Client: The target is a STAS/SEC14 domain-containing protein from Hymenobacteraceae: MSQLTTAHATMSWREEDSVLIAKWCGAVFSRELKQIAQALLEKTQEFKLNKWFLHLEEMQDIDFQDENWLSTVWLENFLSLPIYKLALIPSQYLDNQMSIEQLIKVAQVMKPLEVQYFTEEQEALSWLNEKANTDPLAYFTQN

The starting nanobody, numbered sequentially along its chain, is: EVQLVESGGGVVQPGGSLRLSCVASRITVSDSYMAWYRQTPGNQRDWLATILRNGSTGYADSVKGRFTVSRDNAKNTVYLQMNSLRPEDTALYYCRDILGDYWGQGTLVTVSS

Folding the sequences together gives this model.
């Protein structure tokens, strides 16, 4: 399993499950936020991943410039990715969760994206690895 | 109060073109995620196109290559250029501010001979 670690977040991916996992483990400054957000895009593209799990419980405030960058430049690049399932453990901080939910709302308008919220990691991962009824290619490619 | 006012609908022959306009008030279209939808009777509104805050655009497969969304920030207006129109494009067309969940009243496009 490949992994990227910053001071306050971890990212790992499993090609065999086509899943990327990102977990915030503390307060994240603007540079670290952009590093993790950019790595989400790059690893998804490089390894052709199609499912994300984001563990955001410890994610703290996103400043205005970072929110603007996420909602413009980053979002445009996200929309070009083949992600069709997104599992989240939501941020415990209301303003962060509202910002994230706004990005999700726009993405769901523009692409088929199944989103579900969880309280525990094991449930999120189990749901991501279910055969998706909303992924018609997966329906036709299984034995 | 936010208002979105669509115009430019009408009757056009198959293969023809129309340009729809959506004039916004009390929001700034360049700061918003603006989208076009259409609806036939008895059906849900179908997403067609979105213009992001940075000007990038996205389209539903059914209209990609035929429809173009754009905006004029000085006029606070979003456009939908519709080319190569087909009878199945006949619908009531709406613009939407996605995050504010504001909708216009709709403008009717009829494609028939």
């Amino acid at each position: 399993m490949s992994q990227l670690t910053t001071a306050h977040a971890t990212m790992s991916w499993r090609e065999e499950d086509s899943v990327l996992i990102a977990k915030w483990c503390g307060a994240v400054f603007s540079r670290e936020l952009k590093q993790i957000a950019q790595a989400l895009l790059e690893k998804t593209q490089e390894f052709k991943l199609n499912k994300w799990f984001l563990h955001l419980e410890e994610m703290q405030d996103i400043d205005f410039q970072d929110e603007n960058w996420l909602s413009t430049v980053w979002l445009e690049n996200f929309l070009s990715l083949p992600i069709y399932k997104l599992a989240l453990i939501p941020s415990q901080y209301l303003d962060n969760q509202m910002s994230i939910e706004q990005l999700i709302k726009v993405a769901q308008v523009m692409k088929p994206l199944e989103v579900q919220y969880f309280t525990e990691e094991q449930e999120a991962l189990s749901w991501l690895n279910e055969k998706a009824n909303t992924d018609p290619l997966a329906y036709f490619t299984q034995n | 109060e936010v208002q979105l006012v669509e115009s430019g609908g009408g009757v056009v022959q198959p293969g023809g073109s129309l340009r729809l306009s959506c004039v916004a008030s009390r929001i700034t279209v360049s700061d918003s995620y603006m989208a076009w939808y259409r609806q036939t009777p008895g059906n849900q509104r179908d997403w067609l196109a979105t213009i992001l805050r940075n000007g990038s655009t996205g389209y539903a497969d059914s209209v990609k290559g035929r429809f173009t969304v754009s905006r004029d920030n000085a006029k606070n207006t979003v456009y939908l250029q519709m080319n190569s129109l087909r009878p199945e494009d006949t619908a009531l067309y709406y613009c939407r501010d996605i995050l504010g969940d504001y909708w216009g009243q709709g403008t009717l496009v009829t494609v028939s001979s």

Consultant: Every structure and every effect on binding here is a computational prediction, not a measurement.

Client: In the first step, would the binder bind better or worse after D101→T?

Consultant: Worse, according to the prediction. The binder's D101, in CDR3, only grazes the target's K105. Threonine removes a negative charge near that lysine, which may matter despite the light contact. The variant cannot be placed reliably on the target, and D101 stays.

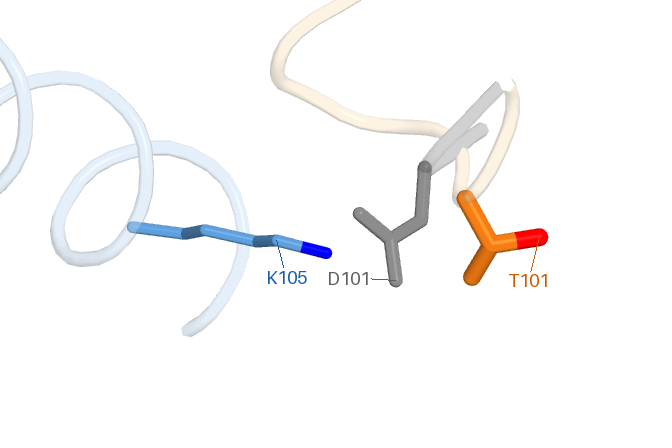
D101→T beside target K105, with the old side chain gray, the new one orange and target residues blue. Here and below, any dashes link polar atoms that lie close in one sampled model; the text goes by what most predictions agree on, which may be fewer bonds.

Client: Does Y33→N leave binding unchanged?

Consultant: No, predicted binding goes down. Y33, in CDR1, hydrogen-bonds to the target's S71, including its backbone, and rests against S71, L75 and V106. Asparagine may be too small to cover that partly hydrophobic patch, though no dependable binding geometry emerges to confirm this.

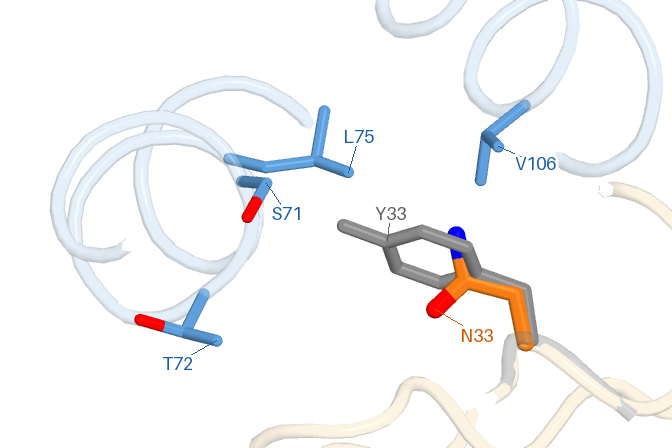
Y33→N with target S71, T72, L75 and V106.

Client: Were the binder to carry L99→R, how would it fare relative to the parent sequence, the best design so far?

Consultant: Likely worse. L99, in CDR3, lies against the target's Q102 and V106. Arginine's placement is uncertain, but a positive charge plausibly suits neither that valine nor the target's nearby K105.

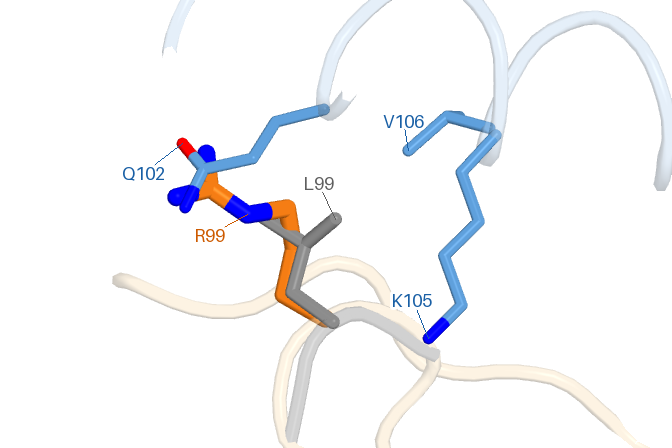
L99→R with target Q102, K105 and V106.

Client: True or false: R96→K strengthens binding to the target.

Consultant: False; binding is predicted to weaken. R96, in CDR3, sits close to another positive charge, the target's K105. Lysine keeps that charge while giving up arginine's broad guanidinium group. The variant has no clear placement, and the contacts do not explain the loss.

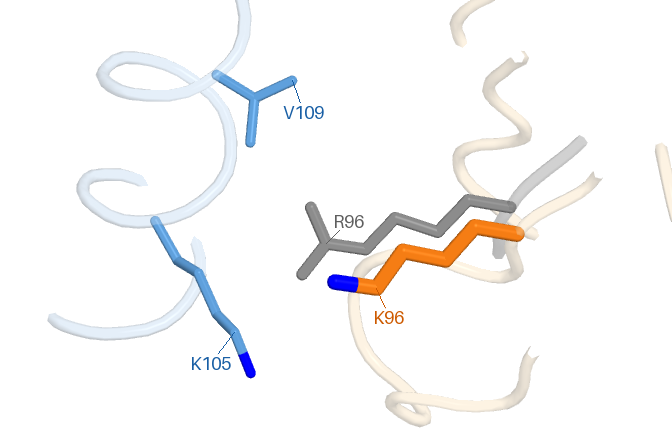
R96→K with target K105 and V109.

Client: Would the binder do better or worse after Y33→T?

Consultant: Worse, the prediction suggests, with no trustworthy arrangement of the complex. Threonine keeps a hydroxyl, but its short, branched side chain probably cannot span the target's S71, L75 and V106 as the ring does.

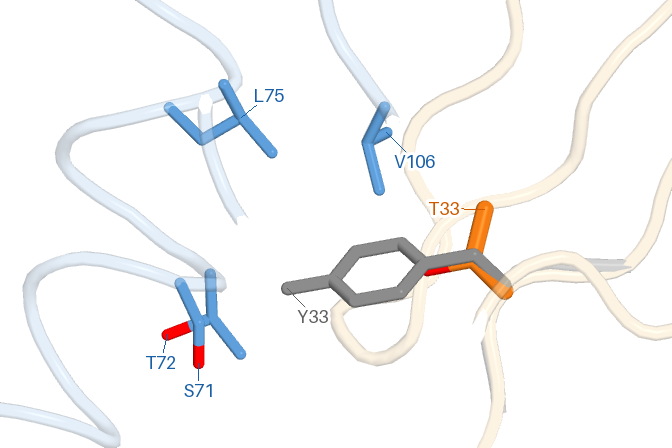
Y33→T with target S71, T72, L75 and V106.

Client: Does S56→Y leave binding unchanged?

Consultant: No, predicted binding goes up. S56, in CDR2, touches the target's E76 and hydrogen-bonds to it. Tyrosine keeps the contact without the bond, while the binder's Y33 stops packing against target S71. The broader aromatic surface may outweigh those losses. Y56 joins the parent sequence.

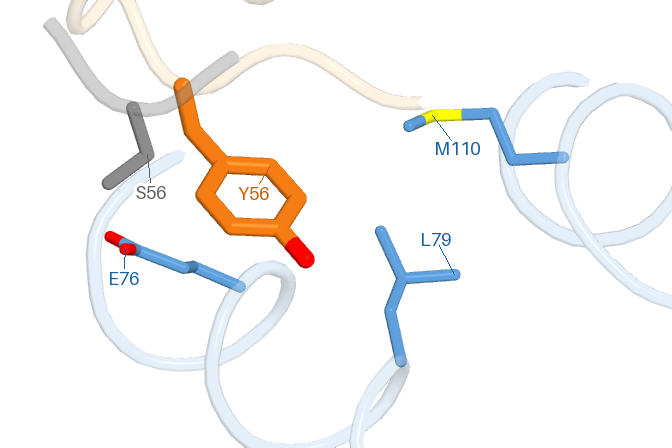
S56→Y with target E76, L79 and M110.

Client: Were this new parent sequence to carry Y33→G, how would it fare?

Consultant: Likely far worse. In the parent sequence, Y33 still bonds to the backbone of target S71 and leans on L75 and V106. Glycine removes the side chain and may loosen the loop, and the variant finds no convincing fit.

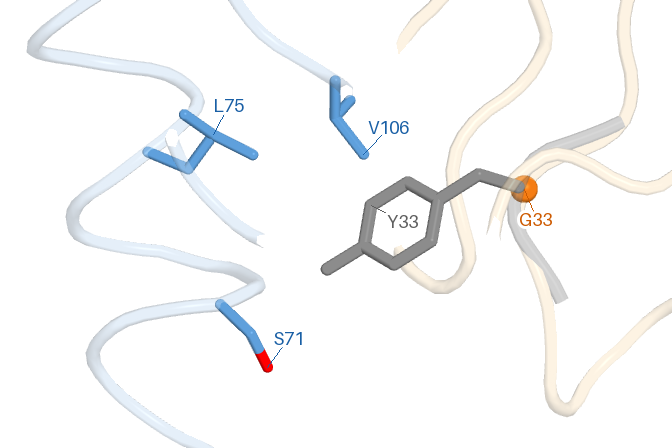
Y33→G with target S71, L75 and V106.

Client: True or false: L99→T strengthens binding.

Consultant: False; computed binding gets much weaker, and the binder's position becomes uncertain. Threonine is shorter and more polar than the leucine that meets target Q102 and V106. Taken with the arginine result, this suggests that the spot prefers a hydrophobic side chain with some reach.

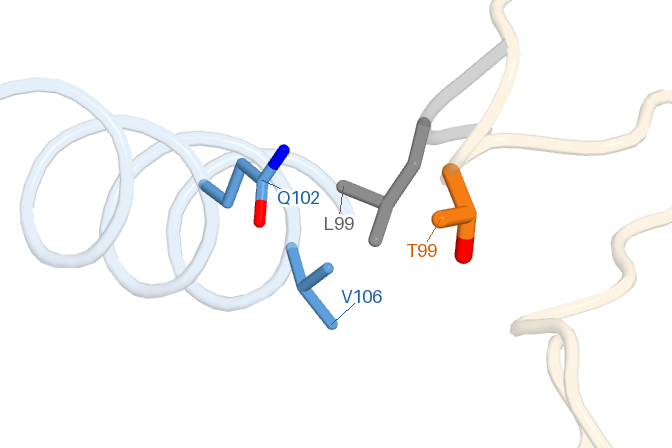
L99→T with target Q102 and V106.

Client: Would binding be better or worse after Y33→L together with I98→M?

Consultant: Much worse, as modelled, with no reliable complex. Leucine removes the ring beside target L75 and V106. I98, in CDR3, contacts target K105 and V109 and bonds to K105 through its own backbone; methionine replaces its branched shape with a more flexible one. Either mutation could be responsible.

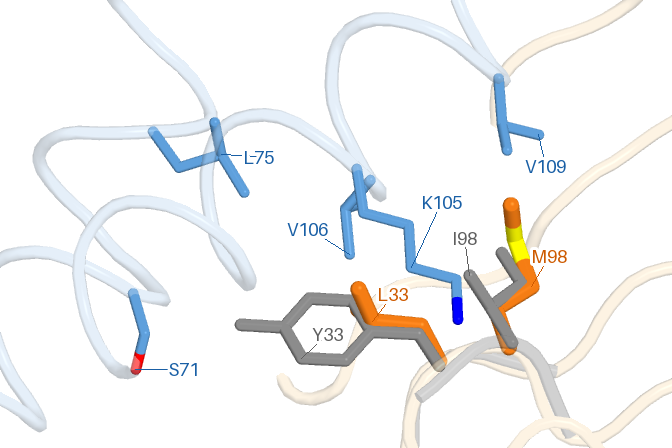
Y33→L and I98→M with target S71, L75, K105, V106 and V109.

Client: Does Y33→F with D101→K leave binding unchanged?

Consultant: No, predicted binding falls sharply, and the fit is unresolved. Phenylalanine keeps the ring but lacks the hydroxyl for bonding to target S71, while lysine brings a positive charge near target K105. Both are plausible costs, and this step cannot separate them.

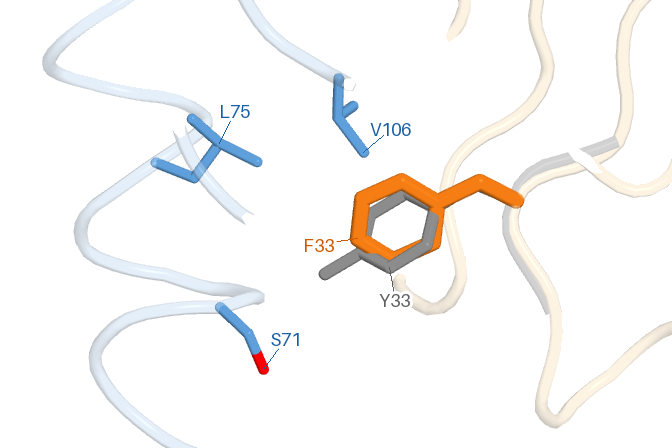
Y33→F with target S71, L75 and V106.

Client: Were the binder to carry S30→R and Y33→S, how would it compare with the parent sequence?

Consultant: Likely far worse. S30, in CDR1, has no consistent contact with the target, and serine at 33 gives up the bulk that reaches target L75 and V106. That echoes the other small replacements at 33, but the variant has no settled placement, and the arginine may contribute too.

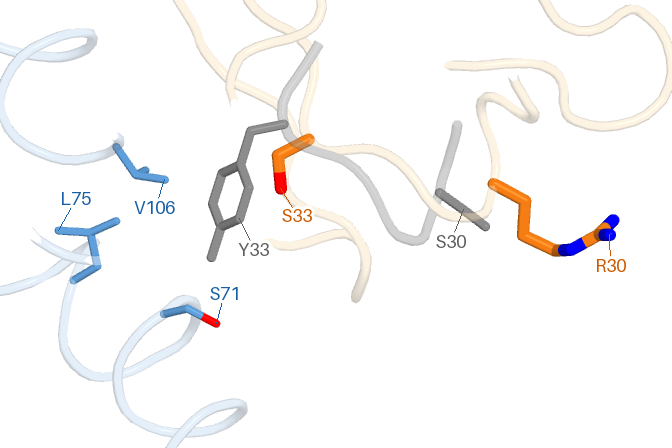
S30→R and Y33→S with target S71, L75 and V106.

Client: True or false: R53→K with N54→H strengthens binding.

Consultant: True, predicted binding improves. Both sit in CDR2. R53 hydrogen-bonds to target S71, whereas lysine only brushes S71 and T72. Histidine keeps asparagine's contact with target T72 and adds a hydrogen bond to E76. That bond may help, although this step only supports the pair. Both mutations enter the parent sequence.

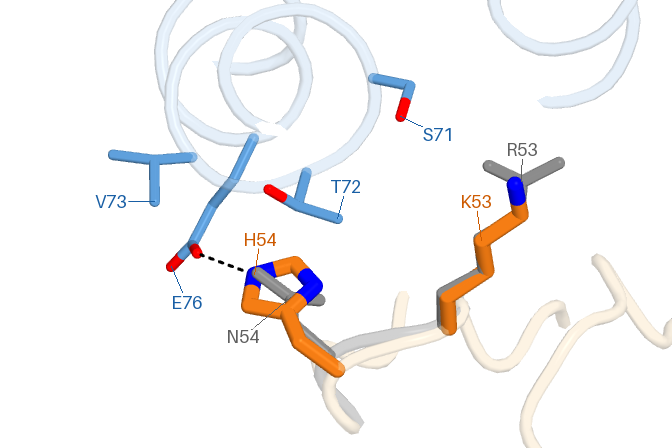
R53→K and N54→H with target S71, T72, V73 and E76.

Client: Would the binder bind better or worse after Y56→R?

Consultant: Worse, by the prediction. Arginine keeps the contact with target E76 and adds a salt bridge to it, and the binder's L52 gains contacts with target E76 and M110. Those gains do not explain a loss. Perhaps the charge pair repays too little for shedding water and immobilizing a long side chain. Y56 stays.

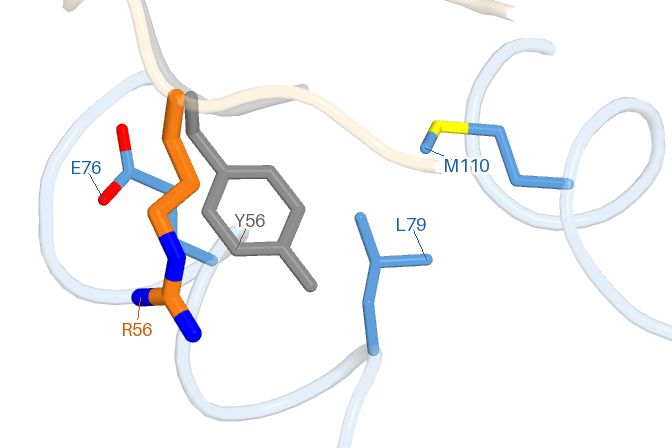
Y56→R with target E76, L79 and M110.

Client: Does H54→N leave binding unchanged?

Consultant: No, computed binding drops steeply. The restored asparagine still touches target T72 but lacks the hydrogen bond to E76, and a new contact between binder L52 and target M110 does not compensate. Because K53 remains, this step isolates histidine's value in this background, plausibly through its bond to the glutamate.

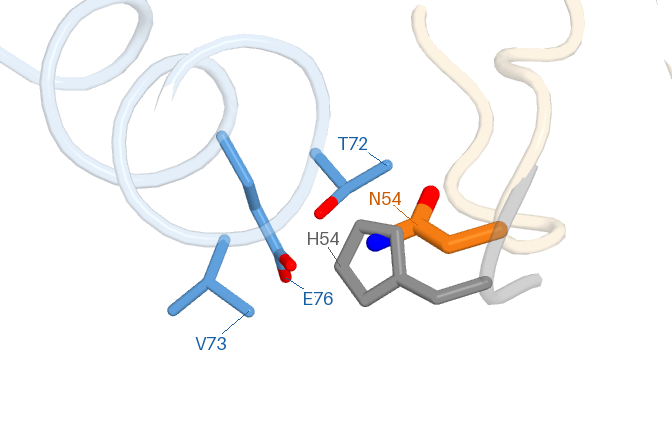
H54→N with target T72, V73 and E76.

Client: Were the binder to carry D101→E, how would it fare?

Consultant: Likely on par with the parent sequence. By now D101 forms a salt bridge with target K105. Glutamate preserves it and adds some packing against the lysine, so charge seems to matter more than length. D101 is retained.

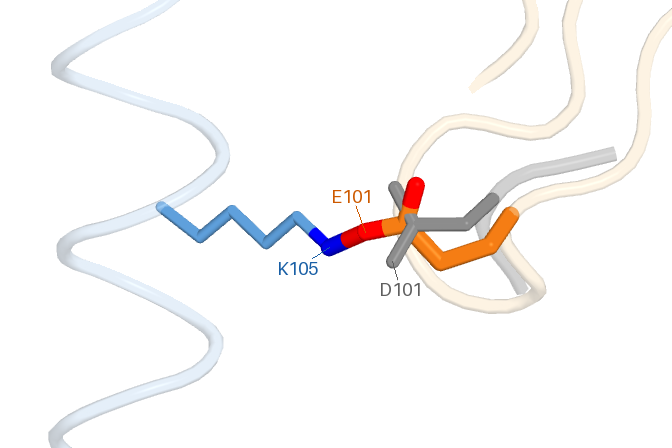
D101→E with target K105.

Client: True or false: Y33→H strengthens binding.

Consultant: True, binding is predicted to improve. Histidine keeps tyrosine's contact with target V106 but loses the bond to the S71 backbone, so that bond appears dispensable. Meanwhile, binder K53 gains hydrogen bonds to target N68 and S71, and binder L52 meets target M110. A compact, polar ring may preserve the packing while letting CDR2 settle closer. H33 is carried forward.

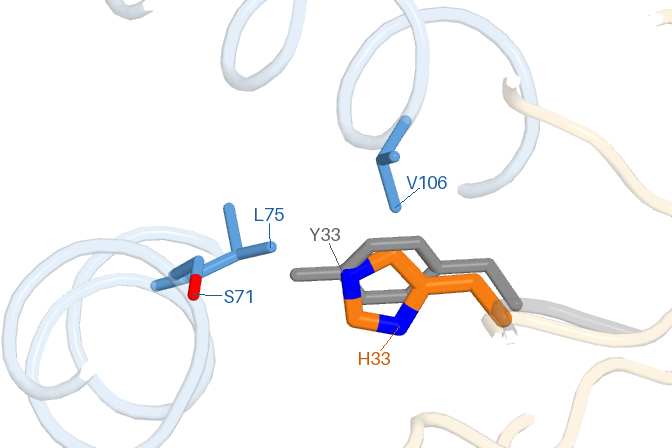
Y33→H with target S71, L75 and V106.

Client: Would the binder bind better or worse after K53→E?

Consultant: Far worse, in the prediction. K53 bonds to target N68 and S71 and rests on T72, whereas glutamate holds no lasting contact. The binder shifts, and its H54 loses a hydrogen bond to the backbone of target T72. Unlike lysine or arginine, a charged glutamate side chain cannot donate hydrogen bonds, which may be the problem. K53 stays.

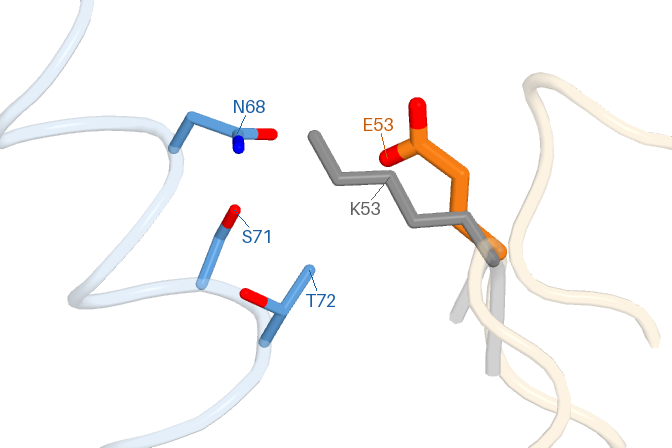
K53→E with target N68, S71 and T72.

Client: Which design comes out best overall?

Consultant: The one carrying Y33→H, R53→K, N54→H and S56→Y. It is predicted to bind far better than the starting design, with moderate confidence in the modelled interface. Its sequence is: EVQLVESGGGVVQPGGSLRLSCVASRITVSDSHMAWYRQTPGNQRDWLATILKHGYTGYADSVKGRFTVSRDNAKNTVYLQMNSLRPEDTALYYCRDILGDYWGQGTLVTVSS

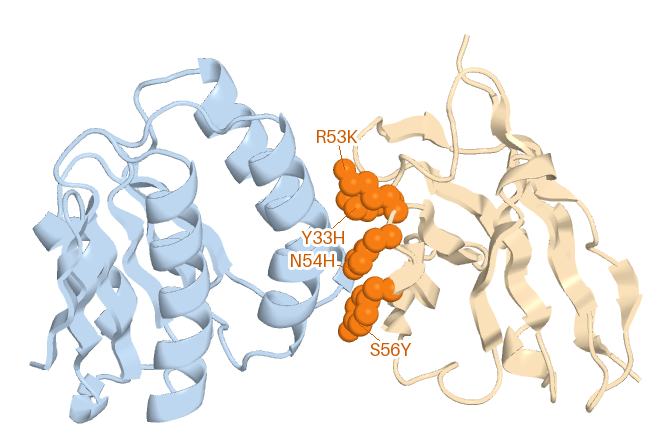
The whole final complex, with the target pale blue, the binder pale orange and side chains that differ from the start as orange spheres.

Client: What does this target want from a binder?

Consultant: The predictions favor polar partners for one part of its helical surface and hydrophobic cover for the other. Facing the target's N68, S71, T72 and E76, they favor a long hydrogen-bond donor such as lysine at binder position 53, histidine at 54 and tyrosine at 56. At 33, beside target V106, they prefer a ring with polar character, histidine above tyrosine.

The binder's I98 and L99 together cover target Q102, K105, V106 and V109, and an acidic residue of either length at 101 pairs with target K105. Binder W47, T50 and L52 also meet target M110, though no step tests them.

The predictions argue against small side chains at 33, arginine or threonine at 99, glutamate at 53, asparagine at 54 and losing the negative charge at 101. They also disfavor two mutations that look reasonable on paper: the conservative R96→K, and Y56→R despite its salt bridge.